# A minibinder against a bacterial anti-sigma factor antagonist

The binder covers a surface of helices and adjoining loops on a bacterial anti-sigma factor antagonist, where leucine, valine and threonine side chains lie among acidic residues and a tyrosine. All structures and binding outcomes here are computed predictions, not measurements.

Target sequence: MRIDTQKVGAVTVFEPHGPIIQDDAEVFGGRLDQTLRSSMGRLVLDVSGVPYLDSAGLEILADAAKSLQQTGQSLRLSGANETLRTVFDLTELAGMFDHYQDVNTAVRSFL

Starting binder, 68 residues: MSEEKKKVLELLSKSKDIFHKRVYRKLSKMSDEEAEEAFRKAIKGAESEEDAEKGNGFYPLALAKSNQ

Modelled complex:
Amino acid sequence: MRIDTQKVGAVTVFEPHGPIIQDDAEVFGGRLDQTLRSSMGRLVLDVSGVPYLDSAGLEILADAAKSLQQTGQSLRLSGANETLRTVFDLTELAGMFDHYQDVNTAVRSFL
Amino acid sequence: MSEEKKKVLELLSKSKDIFHKRVYRKLSKMSDEEAEEAFRKAIKGAESEEDAEKGNGFYPLALAKSNQ
Repeated sequence: MRIDTQKVGAVTVFEPHGPIIQDDAEVFGGRLDQTLRSSMGRLVLDVSGVPYLDSAGLEILADAAKSLQQTGQSLRLSGANETLRTVFDLTELAGMFDHYQDVNTAVRSFL
Repeated sequence: MSEEKKKVLELLSKSKDIFHKRVYRKLSKMSDEEAEEAFRKAIKGAESEEDAEKGNGFYPLALAKSNQ
């Protein structure tokens, strides 16, 4: 699984590519946790390259959102497709994330 | 209720996974038409039948699609 990261000002944009399933979910989770710590929670998770995910991927997202909530922050997602949004609704996770249509809008949410 | 929906609900009802339990509860409260639409959207991200079987956005739904 390929993961791109870049800085946009003080915000880190974290961009996984491909499905977040099975072993790739484990790789994604480790990298996300590391990047959340190094960015002090100033992170945009750009999921525009993620077509779908499994229960392992969902657990990672839920855990990240809960961890950020403990410090008054939120997990900012950009670019979720219809499949991801539907799965978030069905699993009652949609309310745990701040949703944005694109990266630029999500980055601006930190201003 | 479609045969596909019944199969998905049966698989979800036997799972101990918290996300599967939530999906079961949500789909059970929907009309058949609403549930089939939600199911179709949940698997739309798959590019192939293989992707749908691997966990097309949500593992239990992909299993139901594979035709046991």

Initially, binder F19 in helix 2 rests against target S55, L58, E59, T91 and L93, while binder loop residue F58 meets target L58, V87 and T91. Binder R25 pairs with target E92, and binder K41 and K44 with target E82. Each mutant is built from and compared with the parent sequence, meaning the best design so far.

## Helix 2 and the interface margins

For L27P+G45S+N56D, the predicted result is a large loss of binding. In the parent sequence, the G45 backbone hydrogen-bonds to target T83, while L27 and N56 graze target L90 and Y52, respectively. The mutant has no reliable pose. Proline may disrupt helix 2, or serine may distort the loop, but their effects cannot be separated.

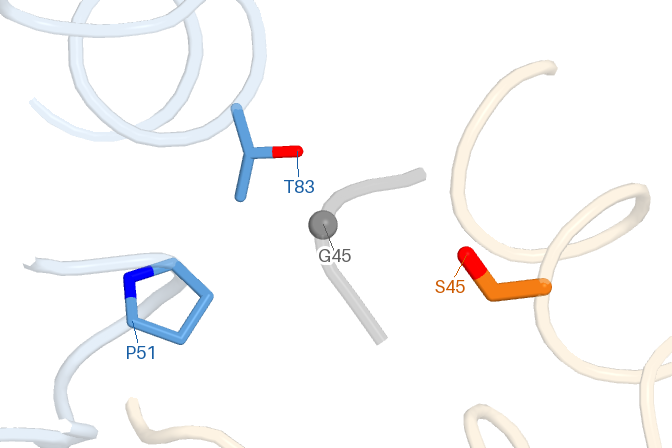
G45S overlaid on the parent pose near target P51 and T83, with the old residue gray, the new one orange and target residues blue. Throughout, dashed lines are the polar contacts of just the one model drawn; a bond that most other predictions lack is treated as absent in the text.

Calculations indicate that R22Y+V23Y strongly disfavors complex formation. Binder R22 normally hydrogen-bonds to the target T91 backbone and lies against target E92, while V23 touches target L90. No dependable placement emerges, perhaps because the rings crowd this edge and a positive charge beside E92 is gone.

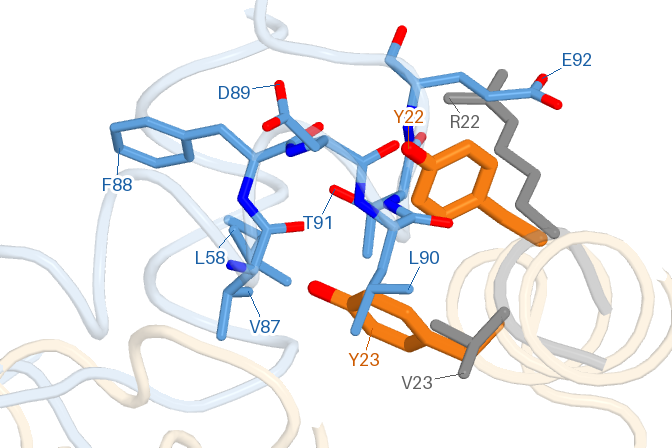
R22Y+V23Y overlaid on the parent pose near target L90, T91 and E92.

With V23W+K26F, binding is expected to weaken greatly. Both original residues lean on target L90, and K26 also reaches target E92. The mutant's position is uncertain, but tryptophan may be too bulky here, and phenylalanine cannot complement an acid.

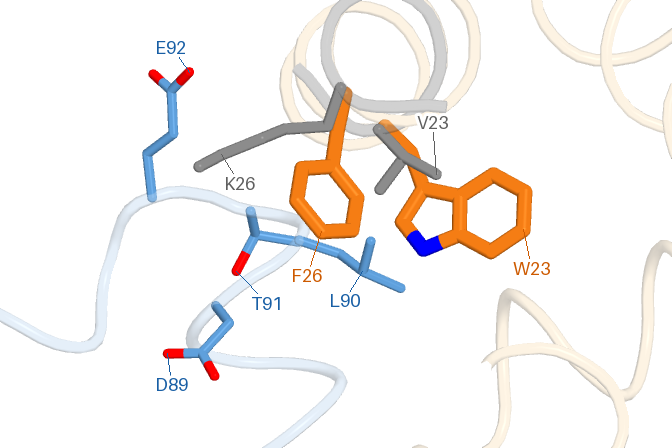
V23W+K26F overlaid on the parent pose near target D89, L90 and E92.

H20D+L61E is predicted to bind more tightly and becomes the parent sequence. Binder position 20 brushes target S55 before and after, and position 61 now does too. Elsewhere, binder R22 gains a salt bridge to target E92 and A42 meets target T86, while K44 trades target E82 for Y52 and G45 loses its hydrogen bond. The new acids touch so little that their benefit is probably indirect.

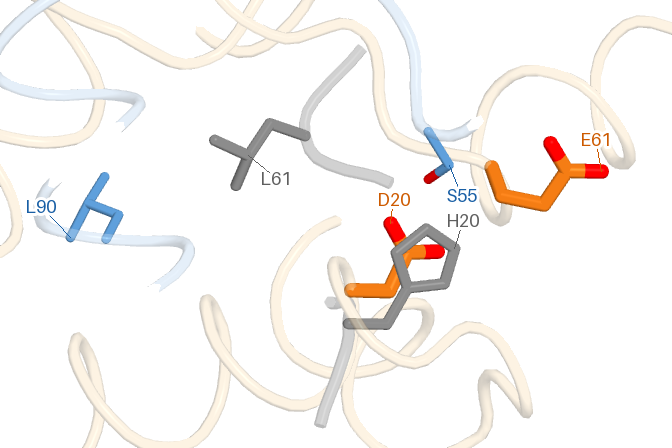
H20D+L61E with target S55 and L90.

## The binder loop and the patch around target L58

For A38T+F58Q, the modelled result is a loss of binding. T38 adds contact with target L90, but whereas F58 lies against target D54, L58 and V87, Q58 only skims target Y52 and L53, and the binder shifts. Withdrawing a ring from this largely nonpolar patch plausibly outweighs the added contact.

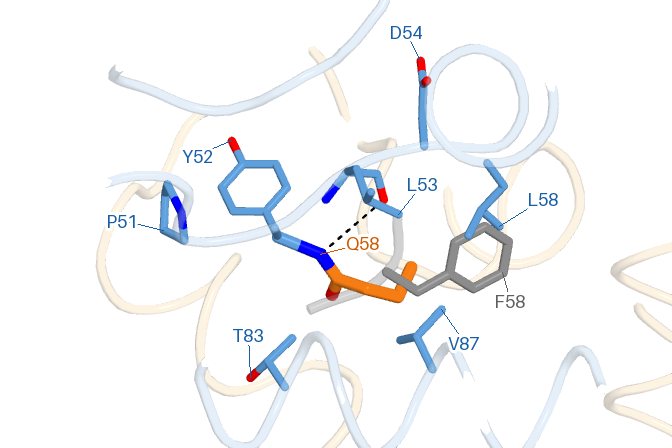
F58Q with target Y52, L53, L58 and V87.

Calculations indicate that V23A+G57F disfavors the complex. A23 exchanges valine's packing on target L90 for a backbone hydrogen bond to it, and binder L27 also settles against L90. However, F57 loses glycine's backbone bond to target L53 without finding a steady partner, and the salt bridge from binder R22 to target E92 disappears. These losses may account for the decline.

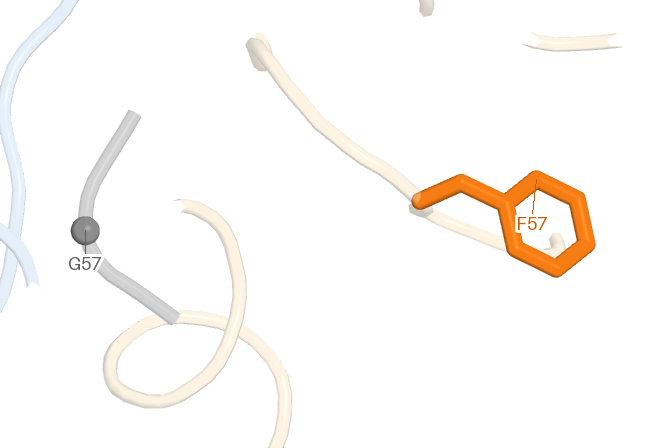
G57F with the old binder overlaid on the new pose and no target residue near enough to draw.

With F19R+K26R+F58W, predicted binding weakens sharply, leaving no trustworthy pose. The parent's phenylalanines both contact target L58, and K26 lies along target L90 and E92. Placing a charge in F19's mostly nonpolar site is a plausible cause, although the other substitutions may contribute.

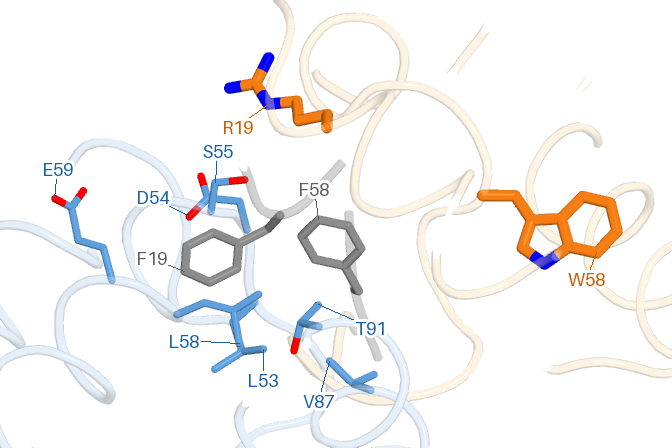
F19R+F58W overlaid on the parent pose near target L58, E59, V87 and T91.

D20T+R22W+F58Y is predicted to bind far more loosely and cannot be placed reliably. D20 has only glancing contact with target S55 to lose. Tryptophan, however, cannot reproduce R22's salt bridge to target E92, and tyrosine would bring a hydroxyl toward nonpolar target L58 and V87. Either could be costly.

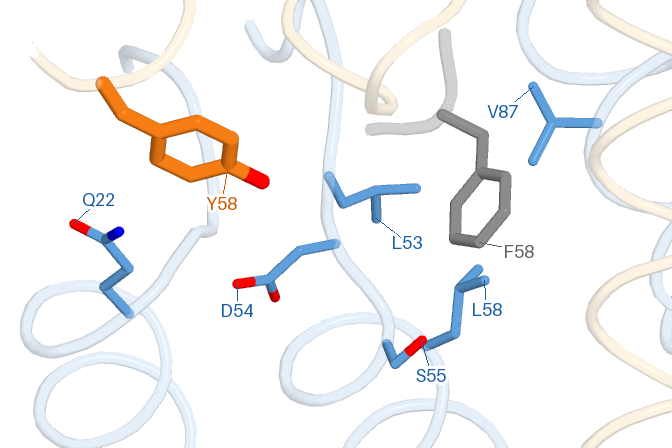
F58Y overlaid on the parent pose near target D54, L58 and V87.

For K26I+N56V+G57F, the computed result is a large loss of binding. I26 keeps lysine's contacts with target L90 and E92, while V56 gives up light contact with target P51, Y52 and T83. F57 reaches target V87 and L90, but binder positions 57 and 59 lose their backbone bonds to target L53. The new packing apparently fails to compensate.

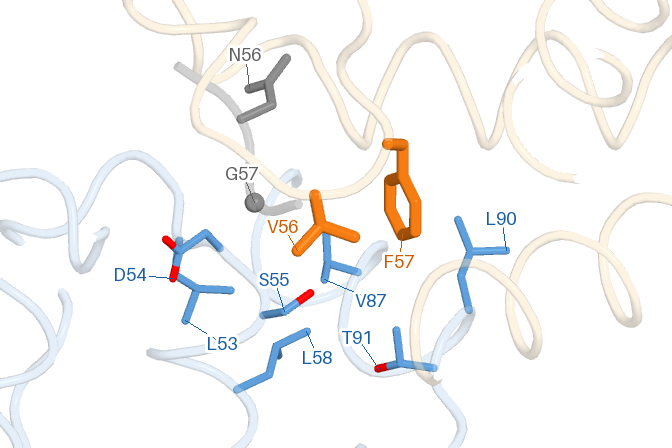
N56V+G57F near target L53, V87 and L90, with the old binder overlaid on the new pose.

Calculations indicate that F19L+N56W strongly disfavors association. L19 retains target L58 and T91 but no longer covers S55, E59 or L93, and W56 loses asparagine's light contacts. The binder shifts, and its D17 loses a hydrogen bond to target S55. Leucine may underfill the phenylalanine site, though its effect is not isolated.

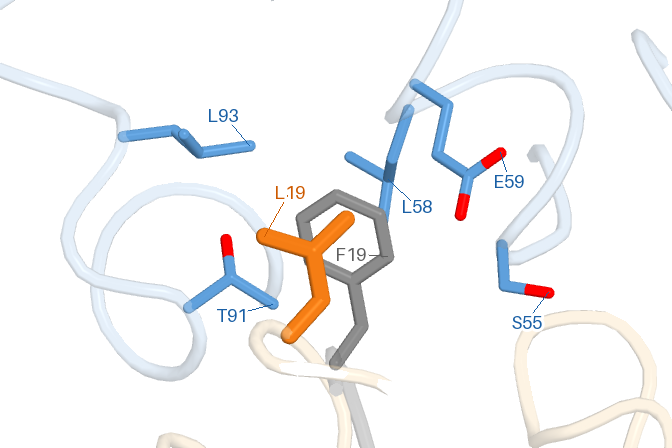
F19L with target S55, L58, E59, T91 and L93.

With V23T+F58S, binding is expected to fall steeply, and no convincing pose remains. V23 against target L90 and F58 against target L58 and V87 both give way to hydroxyl-bearing side chains, which probably cover these nonpolar surfaces poorly.

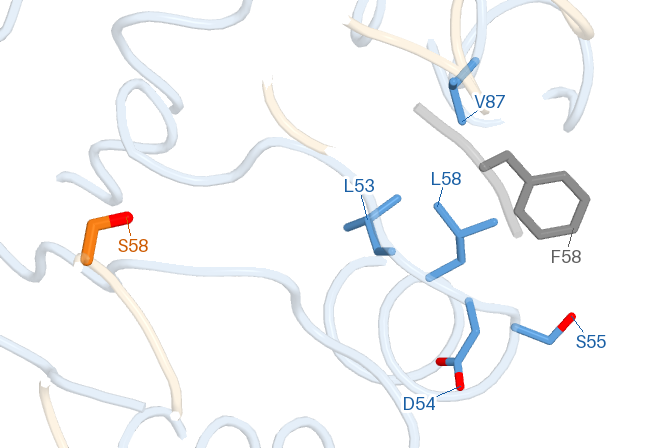
F58S overlaid on the parent pose near target D54, L58 and V87.

K5L+V23A+G57F is predicted to bind more tightly, and all three substitutions carry forward. In a shifted pose, A23 replaces valine's packing with a backbone bond to target L90, while F57 loses glycine's bond and only grazes target L53 and D54. Binder L27 meets target L90, and K44 and G45 recover their links to target E82 and T83.

Since V23A+G57F alone loses against the same parent sequence, K5L makes the difference in this background. Position 5 in helix 1 has no steady target contact before or after, so its contacts do not explain this. An effect on the binder's own fold is possible.

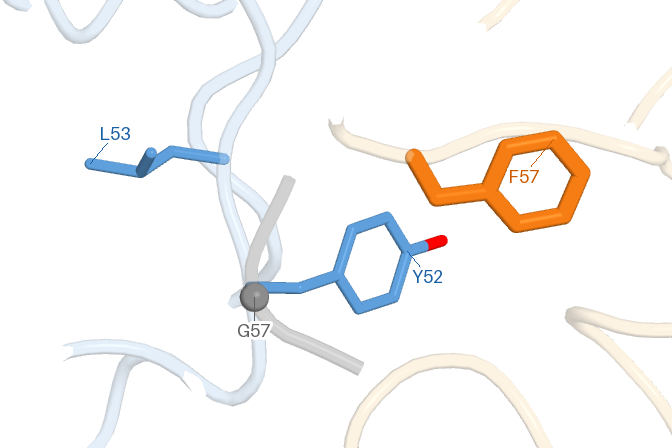
G57F near target Y52 and L53, with the old binder overlaid on the new pose.

For F58L+Y59N, the predicted result is a gain in binding, and both substitutions join the parent sequence. Binder position 58 leaves target L58, V87 and T91 and merely brushes target L90, while position 59 has no steady contact before or after. Binder F57 now occupies the vacated patch and forms a backbone bond with target L53. Binder D51 and K54 gain hydrogen bonds to target Y52 and Q22, respectively. Smaller neighbors may let F57 provide packing and backbone pairing together.

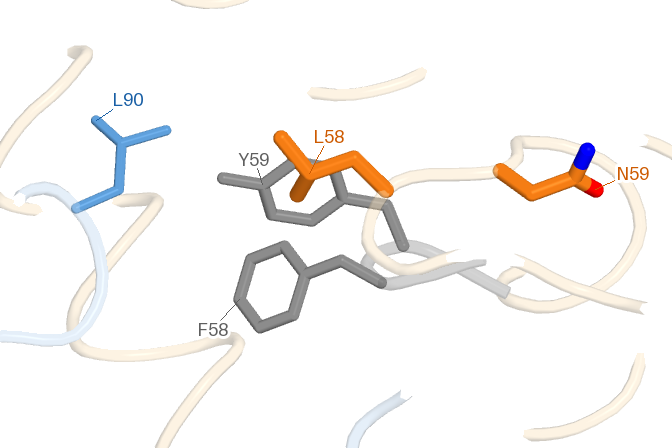
F58L+Y59N near target L90, with the old binder overlaid on the new pose.

## Helices 2 and 3 and the adjoining nonpolar surface

Calculations indicate that D17T+A38F disfavors binding. T17 loses a faint contact with target S55, F38 presses on target T86 and L90 where alanine hardly reaches, and binder K26 gains a salt bridge to target D89. The contacts mostly increase and do not explain the loss.

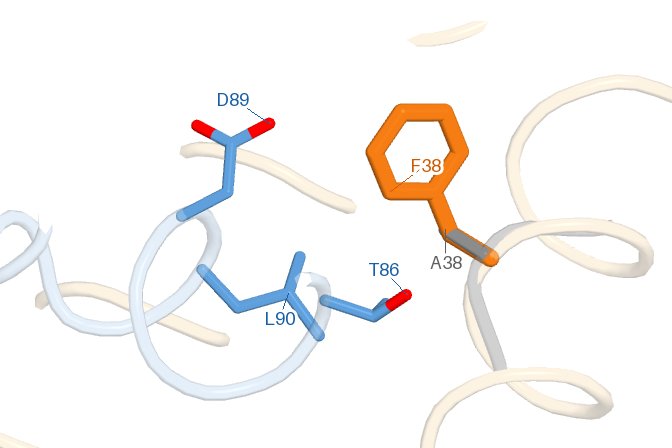
A38F with target T86, D89 and L90.

With R25K+A42R+F57L, modelled binding weakens greatly. Binder positions 25 and 22 lose their salt bridges to target E92. R42 makes a backbone hydrogen bond with target T83 in place of alanine's light contacts. L57 keeps target L58 and V87 and adds S55, but loses T91 and the bond to L53. Weaker charge pairing and a less well seated loop may both contribute.

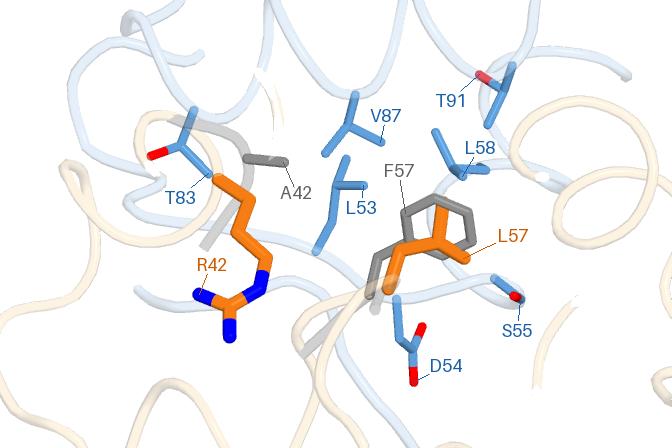
A42R+F57L with target L53, L58, T83, V87 and T91.

F19W+F57L is predicted to bind more loosely. W19 keeps phenylalanine's contacts, reaches target A62 and hydrogen-bonds to target E59. L57 retains the bond to target L53 but trades T91 for S55. Meanwhile, binder R22 loses target E92 and A23 loses its bond to target L90, suggesting that the added contacts come at the expense of helix 2's fit.

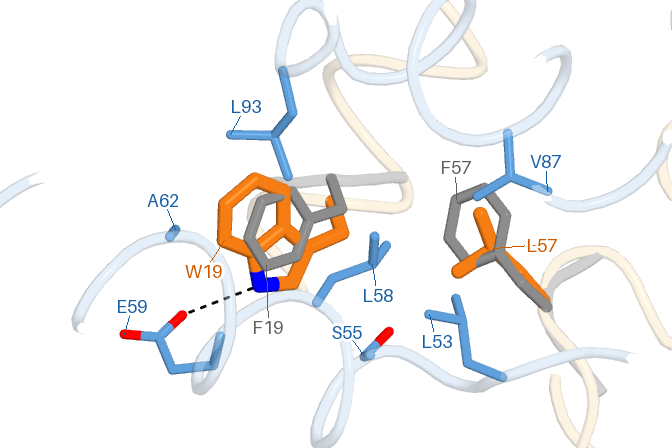
F19W+F57L with target L53, L58, E59, A62 and V87.

For K26Y+A38Y, computed binding is about level with the parent sequence, which is retained. Y26 keeps target L90 and exchanges E92 for D89, while Y38 turns slight contact with target T86 and L90 into packing. The extra aromatic surface may just offset removing a positive charge near acidic residues.

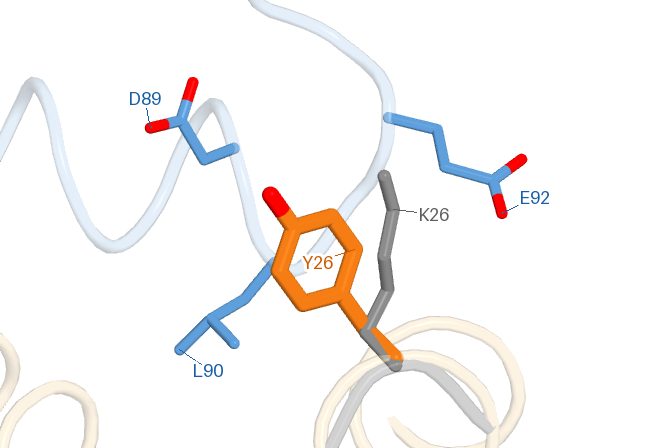
K26Y with target D89, L90 and E92.

## The whole interface

The best design is K5L+H20D+V23A+G57F+F58L+Y59N+L61E. It has a confidently modelled interface and is predicted to bind far better than the starting binder.

Final sequence: MSEELKKVLELLSKSKDIFDKRAYRKLSKMSDEEAEEAFRKAIKGAESEEDAEKGNFLNPEALAKSNQ

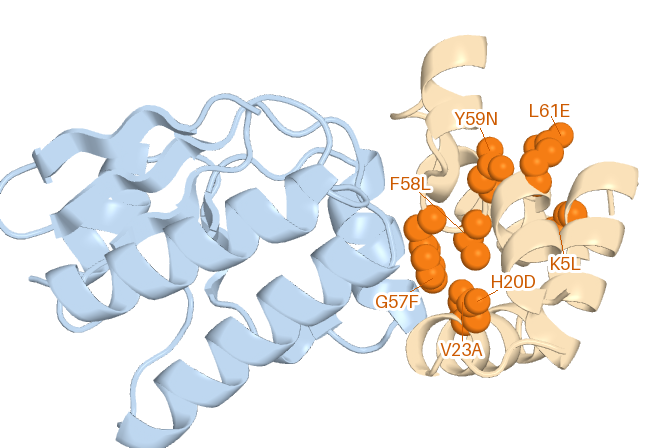
The final complex, with the target pale blue, the binder pale orange and side chains that differ from the start as orange spheres.

The predictions favor phenylalanine at binder positions 19 and 57, together covering target L58, V87, T91 and L93, with smaller residues at binder 58 and 59. They favor backbone pairing from binder 57 to target L53 and from a small A23 to target L90, with binder L27 alongside. Around this center, basic side chains suit the target's acids: binder R22, R25 and K26 by target E92, and binder K41 and K44 by target E82. Binder D51 and K54 extend the interface to target Y52 and Q22, and binder L5 helps without steady contact.

The predictions disfavor mutants carrying proline in helix 2, aromatics at binder 22 or 23, replacements for F19, or polar groups in place of the loop's nonpolar packing, although each was tested alongside other substitutions. Mutants that enlarge binder position 38 add contact without any predicted gain.